A helical leucine near the end of the target chain offers a hydrophobic foothold beside a broad face of β-strands. The target is an auto-transporter adhesin head GIN domain-containing protein from Bacteroidota, possibly one domain of it, and the binder is a nanobody. All structures and outcomes here come from comparing computed predictions, not from measurement.

Target sequence: MTKTLLSIAFALFFFSASAQIQDQDLLKTDKHEIAIKPGKLVNIFNAKKGELVKLECVDGTTISFTVNMNVWNQELVRTLGGKLEGNKETFITLTQADLKQGIIYEGNIISHKSNIAFKIFTAKEGTVYLQKTTKDNILVTD

Starting nanobody: QVQLQESGGGLVQAGGSLRLSCAASGSIFSGFMMGWYRQAPGKQREFVAISVGDMTDYAGSVKGRFTISRDNAKNTVYLQMNSLEPEDTAVYYCNVQFLSLKYWGQGTQVTVSA

Co-folded model of the target and the binder:
């Protein structure tokens, strides 16, 4: 009885807080830029096809996808890609390039359900961001 | 630097098929995002199809009728267009993207007559 009441109250509190930041909710976020947690990108490029990967963001956002591709484009440059969990019509691509000036990451998140998209980029200070944009801006505008 | 050249456009009756090709002058890899776009007279260029690795995606208006494919050994991406409709009339452009780099072809005309 007491355990059940506490669990309900606790679940409602955490459920409300987390319900605003989930993979499906990424396309509905009001945020223009979301920083990826420092040091979290290194290990995801070890993921194999079929593995579940999580991108952890500073604001608590988690982007989960199942790896469909992990390929070396050339020495020191590789691309990871997959479909988002909870939204199989949304794709992420993320490329790691190990340059003389440091490692950079670039990519995008696009959905054929929506014109809302995200560009992934490494800022000059080294932080990796998701930047909300449009699918047309990623795919068409140069 | 990558240069792109589209081919395979032409005039076709509604219900017909065409296969577009896009030849790249540099090596292309599975990590490159490669796509087809189209622009009808007086309209904005619109997305048609993309391919990266073994992932593909299509605009809703062409899904089920068009198929993108790539042959990395030949540095070529293809667009198979079936069940063509007059509304598919446009200049079709190939696009390749990698990191911050985007490359566009010159386009090939597709005309679908009623």

Numbering is sequential along each chain, not by an antibody scheme. That leucine, Leu139, initially meets the binder's framework residues Tyr37 and Phe47, while the CDR loops lie across the strands. Each trial is compared with the baseline, the best design so far.

In the presence of Ile50Glu, in CDR2, predicted binding is greatly diminished. The isoleucine only grazes the target's Leu139, yet with glutamate no reliable pose emerges. A charge is probably hard to accommodate beside this hydrophobic contact.

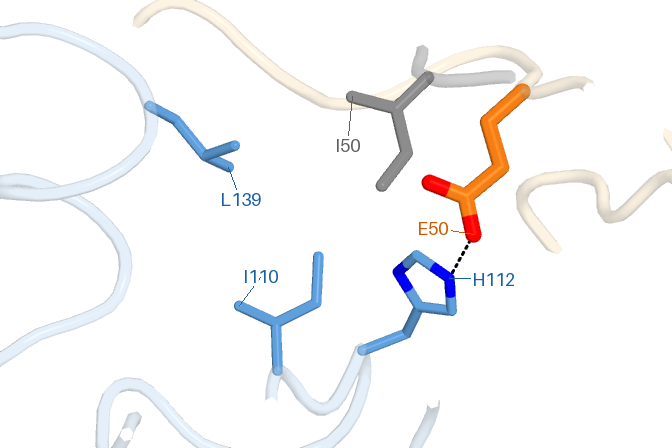
Ile50Glu near Ile110, His112 and Leu139, with the old side chain gray, the new one orange and target residues blue. In every panel, a dashed line is a polar contact in that particular model; the description keeps to bonds found in a majority of the models.

The model indicates that Asp57Gly, also in CDR2, weakens the interface. The aspartate rests against the target's His112 and hydrogen-bonds to it, whereas glycine makes no lasting contact. New contacts with the target's Phe91 and Lys83 apparently fail to compensate.

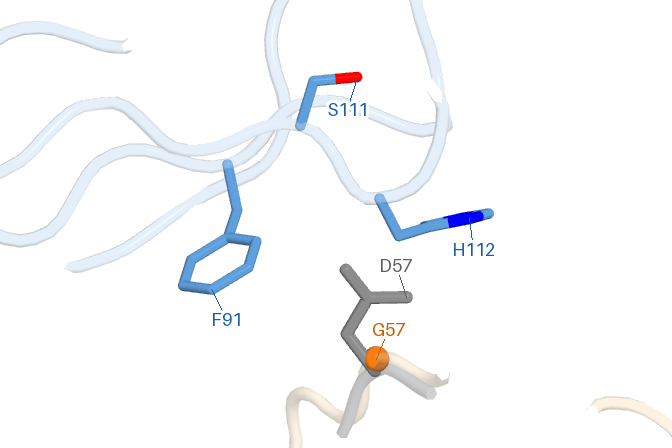
Asp57Gly with target residues Phe91, Ser111 and His112.

With Val52Ile in CDR2, predicted affinity rises, and this variant becomes the baseline. Valine touches the target's Met69 and Thr93, while isoleucine keeps only Thr93. The pose shifts, bringing the binder's Met55 away from the target's Gly81 and Gly82 and onto Ile110, a hydrophobic pairing that may explain the gain.

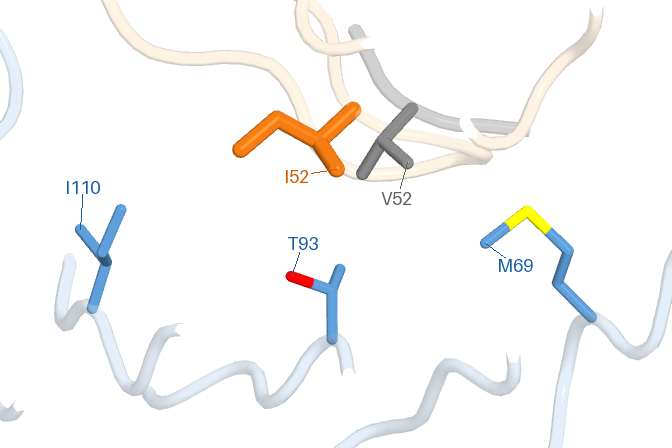
Val52Ile with target residues Met69, Thr93 and Ile110.

Overall, the Ser30Trp variant is predicted to bind far more weakly. This CDR1 serine merely brushes the target's Met69 and Val71, and tryptophan presses against both. The added contact does not explain the loss, although so large a ring may crowd the loop.

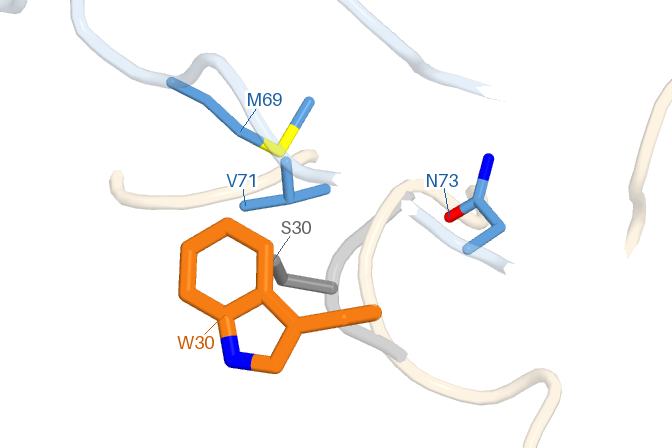
Ser30Trp with target residues Met69, Val71 and Asn73.

With Asp54Ser in CDR2 and Phe98Ser in CDR3, predicted binding is essentially unaffected, and neither is kept. Ser54 turns a faint contact with the target's Asn68 into a hydrogen bond. Ser98 trades aromatic packing against Asn73, Val77 and Thr95 for a hydrogen bond to Glu106. The polar gains may offset the lost packing.

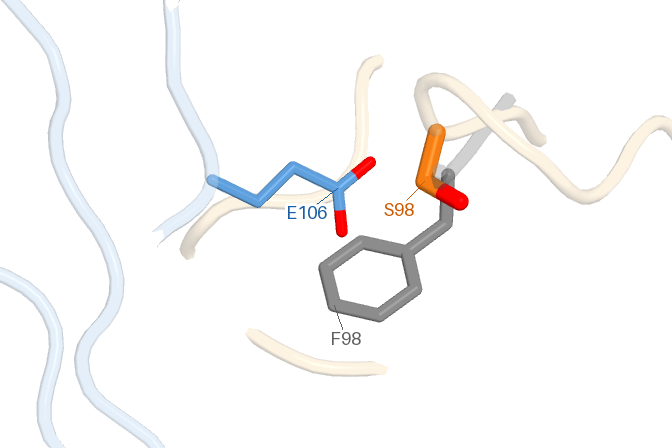
Phe98Ser beside the target's Glu106, with the old binder laid onto the new pose.

According to the model, Gly31Leu in CDR1 weakens the interface. Glycine lies lightly against the target's Met69, Val71, Asn73 and Thr79, while leucine retains only a slight touch on Asn73. Despite new hydrogen bonds to the target's Thr141 and Asp142, the binder's Met55 loses Ile110, suggesting that the added bulk disturbs the fit.

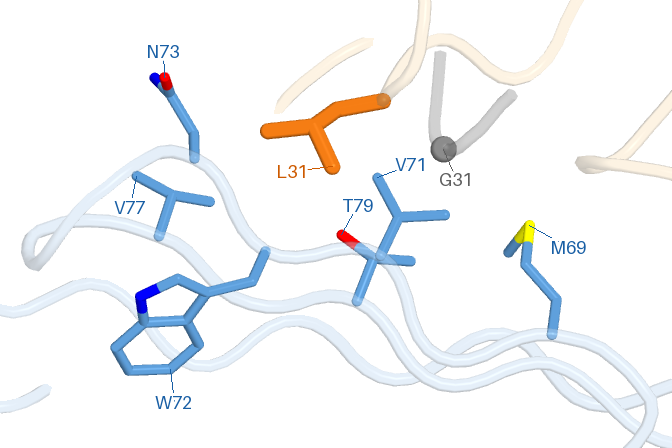
Gly31Leu with target residues Met69, Val71, Asn73 and Thr79.

For Phe32Trp in CDR1 combined with Thr56Gln in CDR2, computed affinity falls sharply. Tryptophan loosens the contact with the target's Asn73, and position 56 loses its backbone hydrogen bond to His112. The pose shifts, and the binder's Tyr37, Phe47 and Ile50 all lose contacts with Leu139. That loss is a plausible cause, though neither change can be singled out.

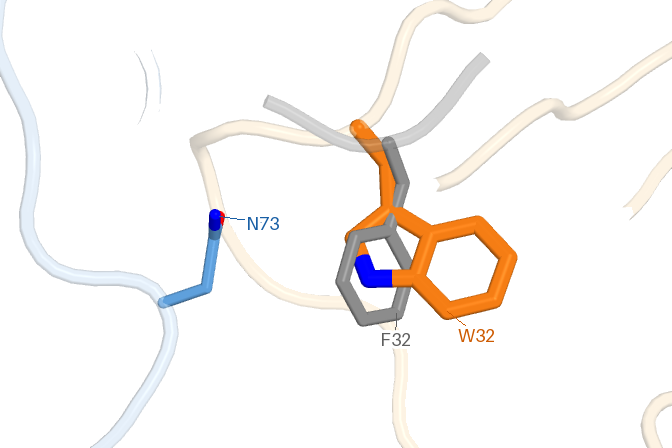
Phe32Trp beside the target's Asn73.

On balance, the Phe29Gln variant is expected to bind more weakly. This CDR1 phenylalanine has no persistent contact in the baseline, while glutamine hydrogen-bonds to the backbone of the target's Asn73. The binder shifts, gaining a salt bridge to the target's Lys49 but again losing its framework contacts with Leu139, which seem to be worth more.

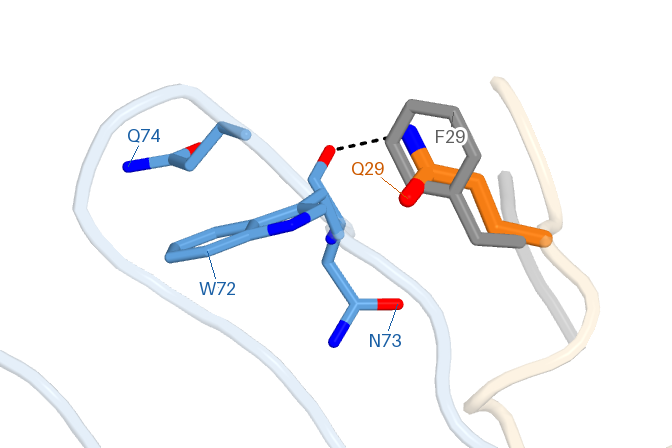
Phe29Gln with target residues Trp72, Asn73 and Gln74.

When Gly31Leu is paired with Ser100Gln in CDR3, predicted binding is diminished. Leucine now settles against the target's Val71, Asn73 and Thr79, and Gln100 replaces serine's side-chain hydrogen bond to Glu106 with a backbone bond and packing. Since leucine also loses ground alone, the glutamine need not be responsible.

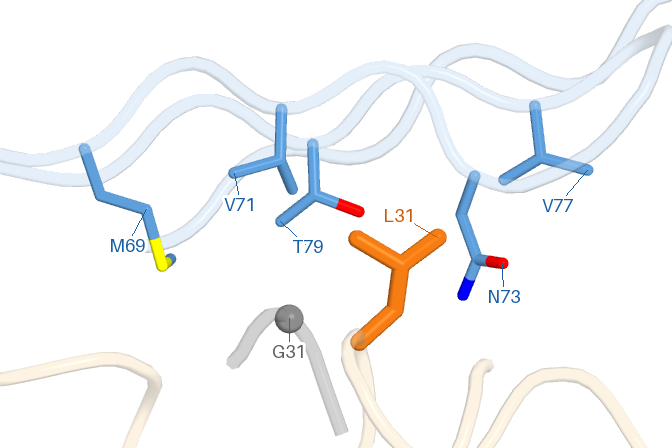
Gly31Leu with target residues Val71, Asn73 and Thr79.

In the model, Gly53Asn in CDR2 with Leu99Ile in CDR3 leaves the interface about as strong, so the baseline stands. Asn53 hydrogen-bonds to the target's Asn68 and lies more firmly against Met69 than glycine does. Ile99 exchanges Thr95 and Glu106 for Val77, and the binder's Asp57 loses its packing against His112. Gains and losses may cancel.

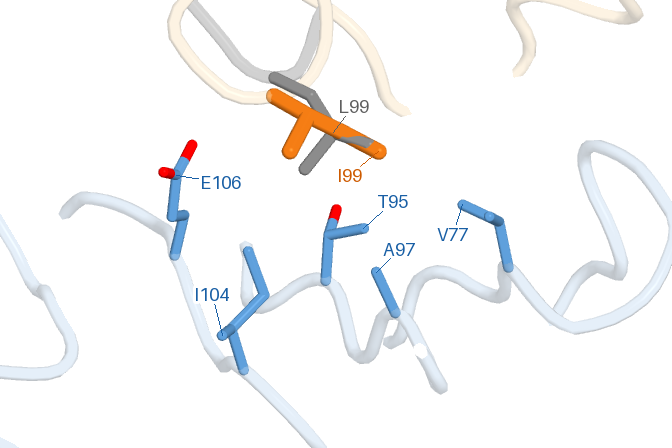
Leu99Ile with target residues Val77, Thr95 and Glu106.

With Lys102Thr in CDR3, predicted affinity drops steeply. The lysine only skims the target's Thr141, yet the threonine variant has no dependable pose. So slight a contact cannot explain this, and the lysine's length or charge may matter indirectly.

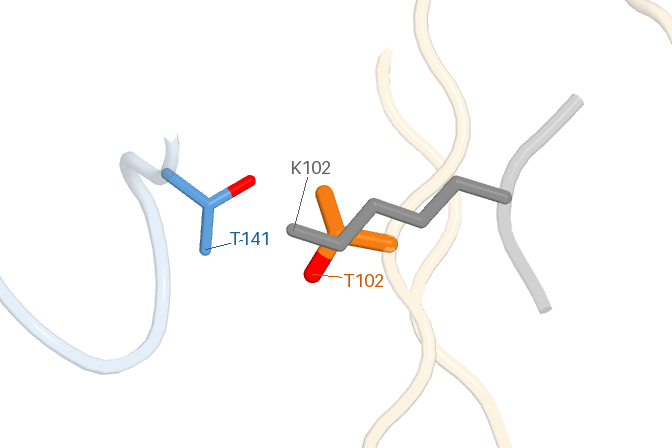
Lys102Thr beside the target's Thr141.

All told, the Gly31His variant is predicted to bind much more weakly. The imidazole sits against the target's Met69, Val71 and Thr79, which glycine only grazes. As with leucine, a side chain may impede the close approach of CDR1.

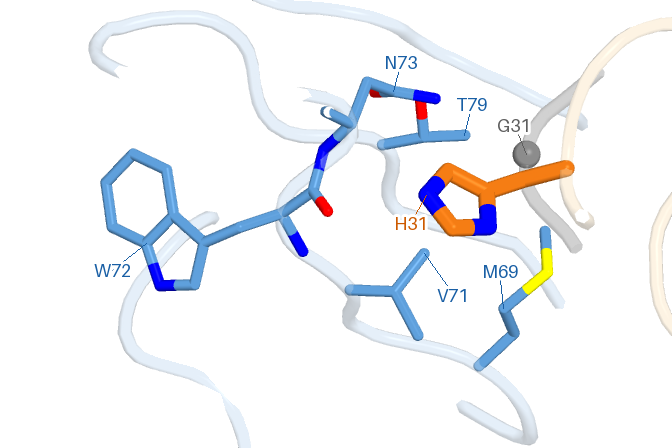
Gly31His with target residues Met69, Val71 and Thr79.

In the presence of Phe29Ser in CDR1 and Met55Phe in CDR2, predicted binding is enhanced, and both enter the baseline. Ser29 adds a hydrogen bond to the target's Asn73, without the shift seen with the longer glutamine. Phe55 keeps methionine's partners, Phe91, Ile110 and His112, a patch well suited to an aromatic ring. The binder's Gln97 also reaches Thr141. How the credit divides is unknown.

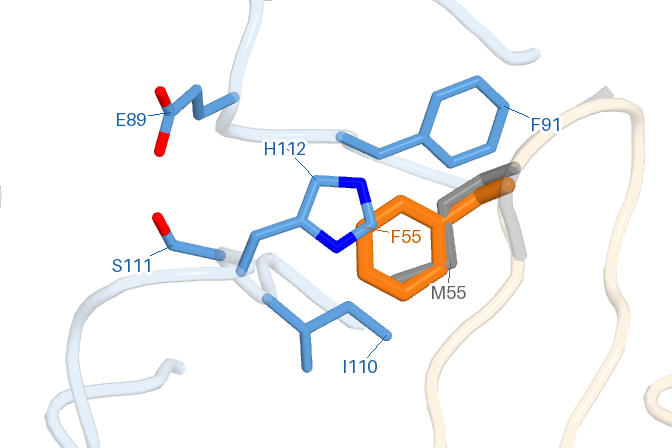
Met55Phe with target residues Phe91, Ile110 and His112.

The model finds that Phe32Met strengthens the interface, and it is carried forward. Phenylalanine leans on the target's Asn73, whereas methionine hardly reaches it, so the contacts do not explain the gain. A flexible side chain may let CDR1 settle more comfortably than an aromatic ring does.

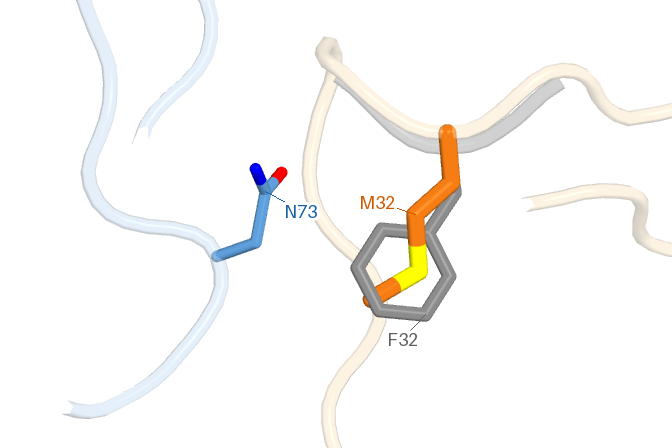
Phe32Met beside the target's Asn73.

With Gly31Asn, computed affinity decreases. Asparagine fits against the target's Met69, Val71 and Thr79 and hydrogen-bonds to Asn73 and Thr79. Even these bonds bring no advantage, suggesting that glycine's small size or backbone freedom matters more.

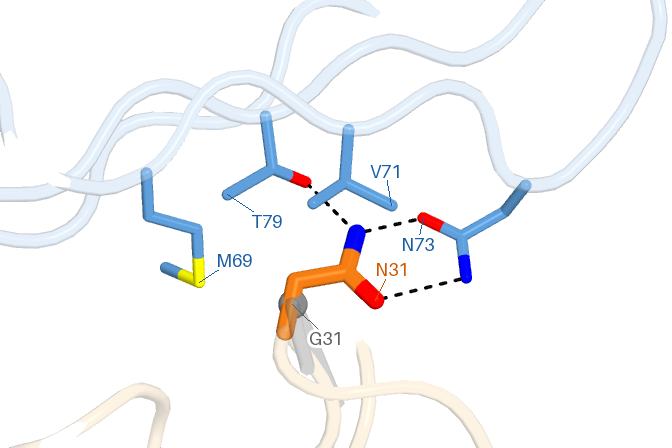
Gly31Asn with target residues Met69, Val71, Asn73 and Thr79.

Overall, the Ser100Gly variant is expected to bind about as well as the baseline, and is not adopted. Serine hydrogen-bonds to the target's Glu106 through both backbone and side chain, while glycine retains only a faint touch. These bonds apparently contribute little, perhaps because water satisfies the glutamate equally well.

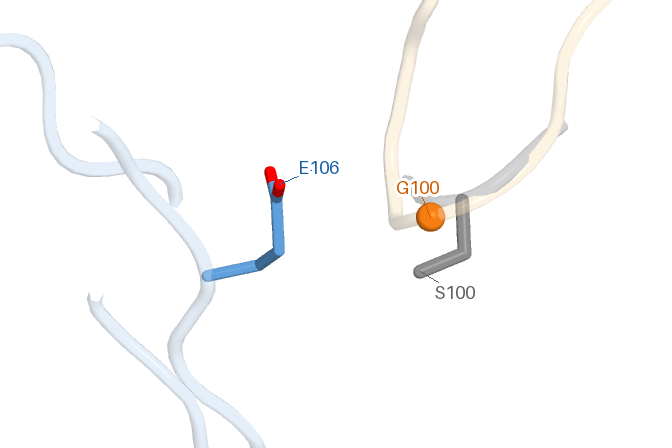
Ser100Gly beside the target's Glu106.

Under Gly31Ala together with Phe98Val, predicted binding is greatly diminished. Alanine firms up contact with the target's Met69 and Thr79, while Val98 keeps Asn73 but loses Val77 and Thr95. Crowding at position 31 and lost packing at 98 may both contribute, since neither change is isolated.

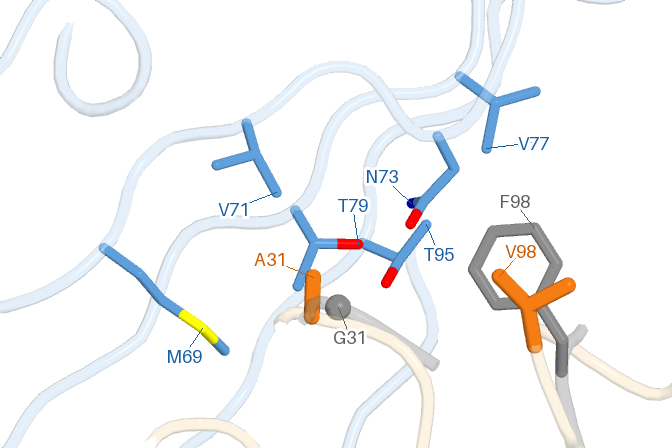
Gly31Ala and Phe98Val with target residues Met69, Asn73, Val77, Thr79 and Thr95.

The best design carries Phe29Ser, Phe32Met, Val52Ile and Met55Phe. It is predicted to bind far better than the starting nanobody, although confidence in its modelled interface is only moderate.

Final nanobody: QVQLQESGGGLVQAGGSLRLSCAASGSISSGMMMGWYRQAPGKQREFVAISIGDFTDYAGSVKGRFTISRDNAKNTVYLQMNSLEPEDTAVYYCNVQFLSLKYWGQGTQVTVSA

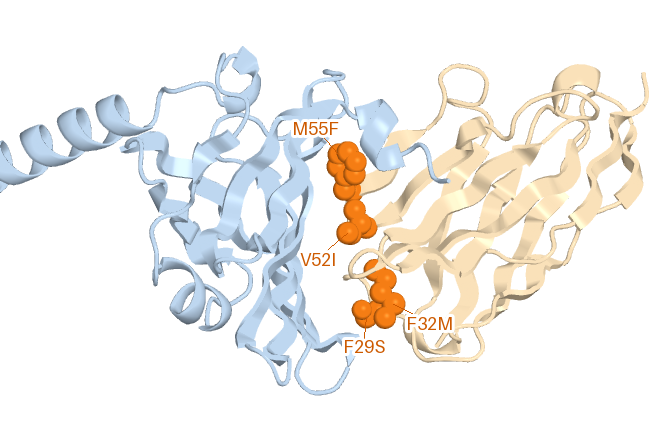
The final complex, with the target pale blue, the binder pale orange and side chains that differ from the start as orange spheres.

For this target, the predictions favor hydrophobic contact at two neighboring sites. The binder's Tyr37, Phe47 and Ile50 gather around the target's Leu139, while Ile52 and Phe55 cover the patch formed by Phe91, Thr93 and Ile110. Beside them, the binder's Thr56 backbone bonds to His112, and Asp57 rests against that histidine and forms a salt bridge with Lys135.

In CDR1, the predictions prefer small or flexible residues: serine at 29 (tested only alongside Phe55), serine at 30, glycine at 31 and methionine at 32. In CDR3, they support keeping Lys102. The binder's Phe98 and Leu99 cover the target's Thr95 and its neighbors, though each is replaceable in one paired change, and position 100 tolerates glycine.

The predictions disfavor an acidic residue at 50, removal of the Asp57 side chain, tryptophan at 30, every side chain tried at 31, and changes that draw the framework away from Leu139, even when they add hydrogen bonds elsewhere.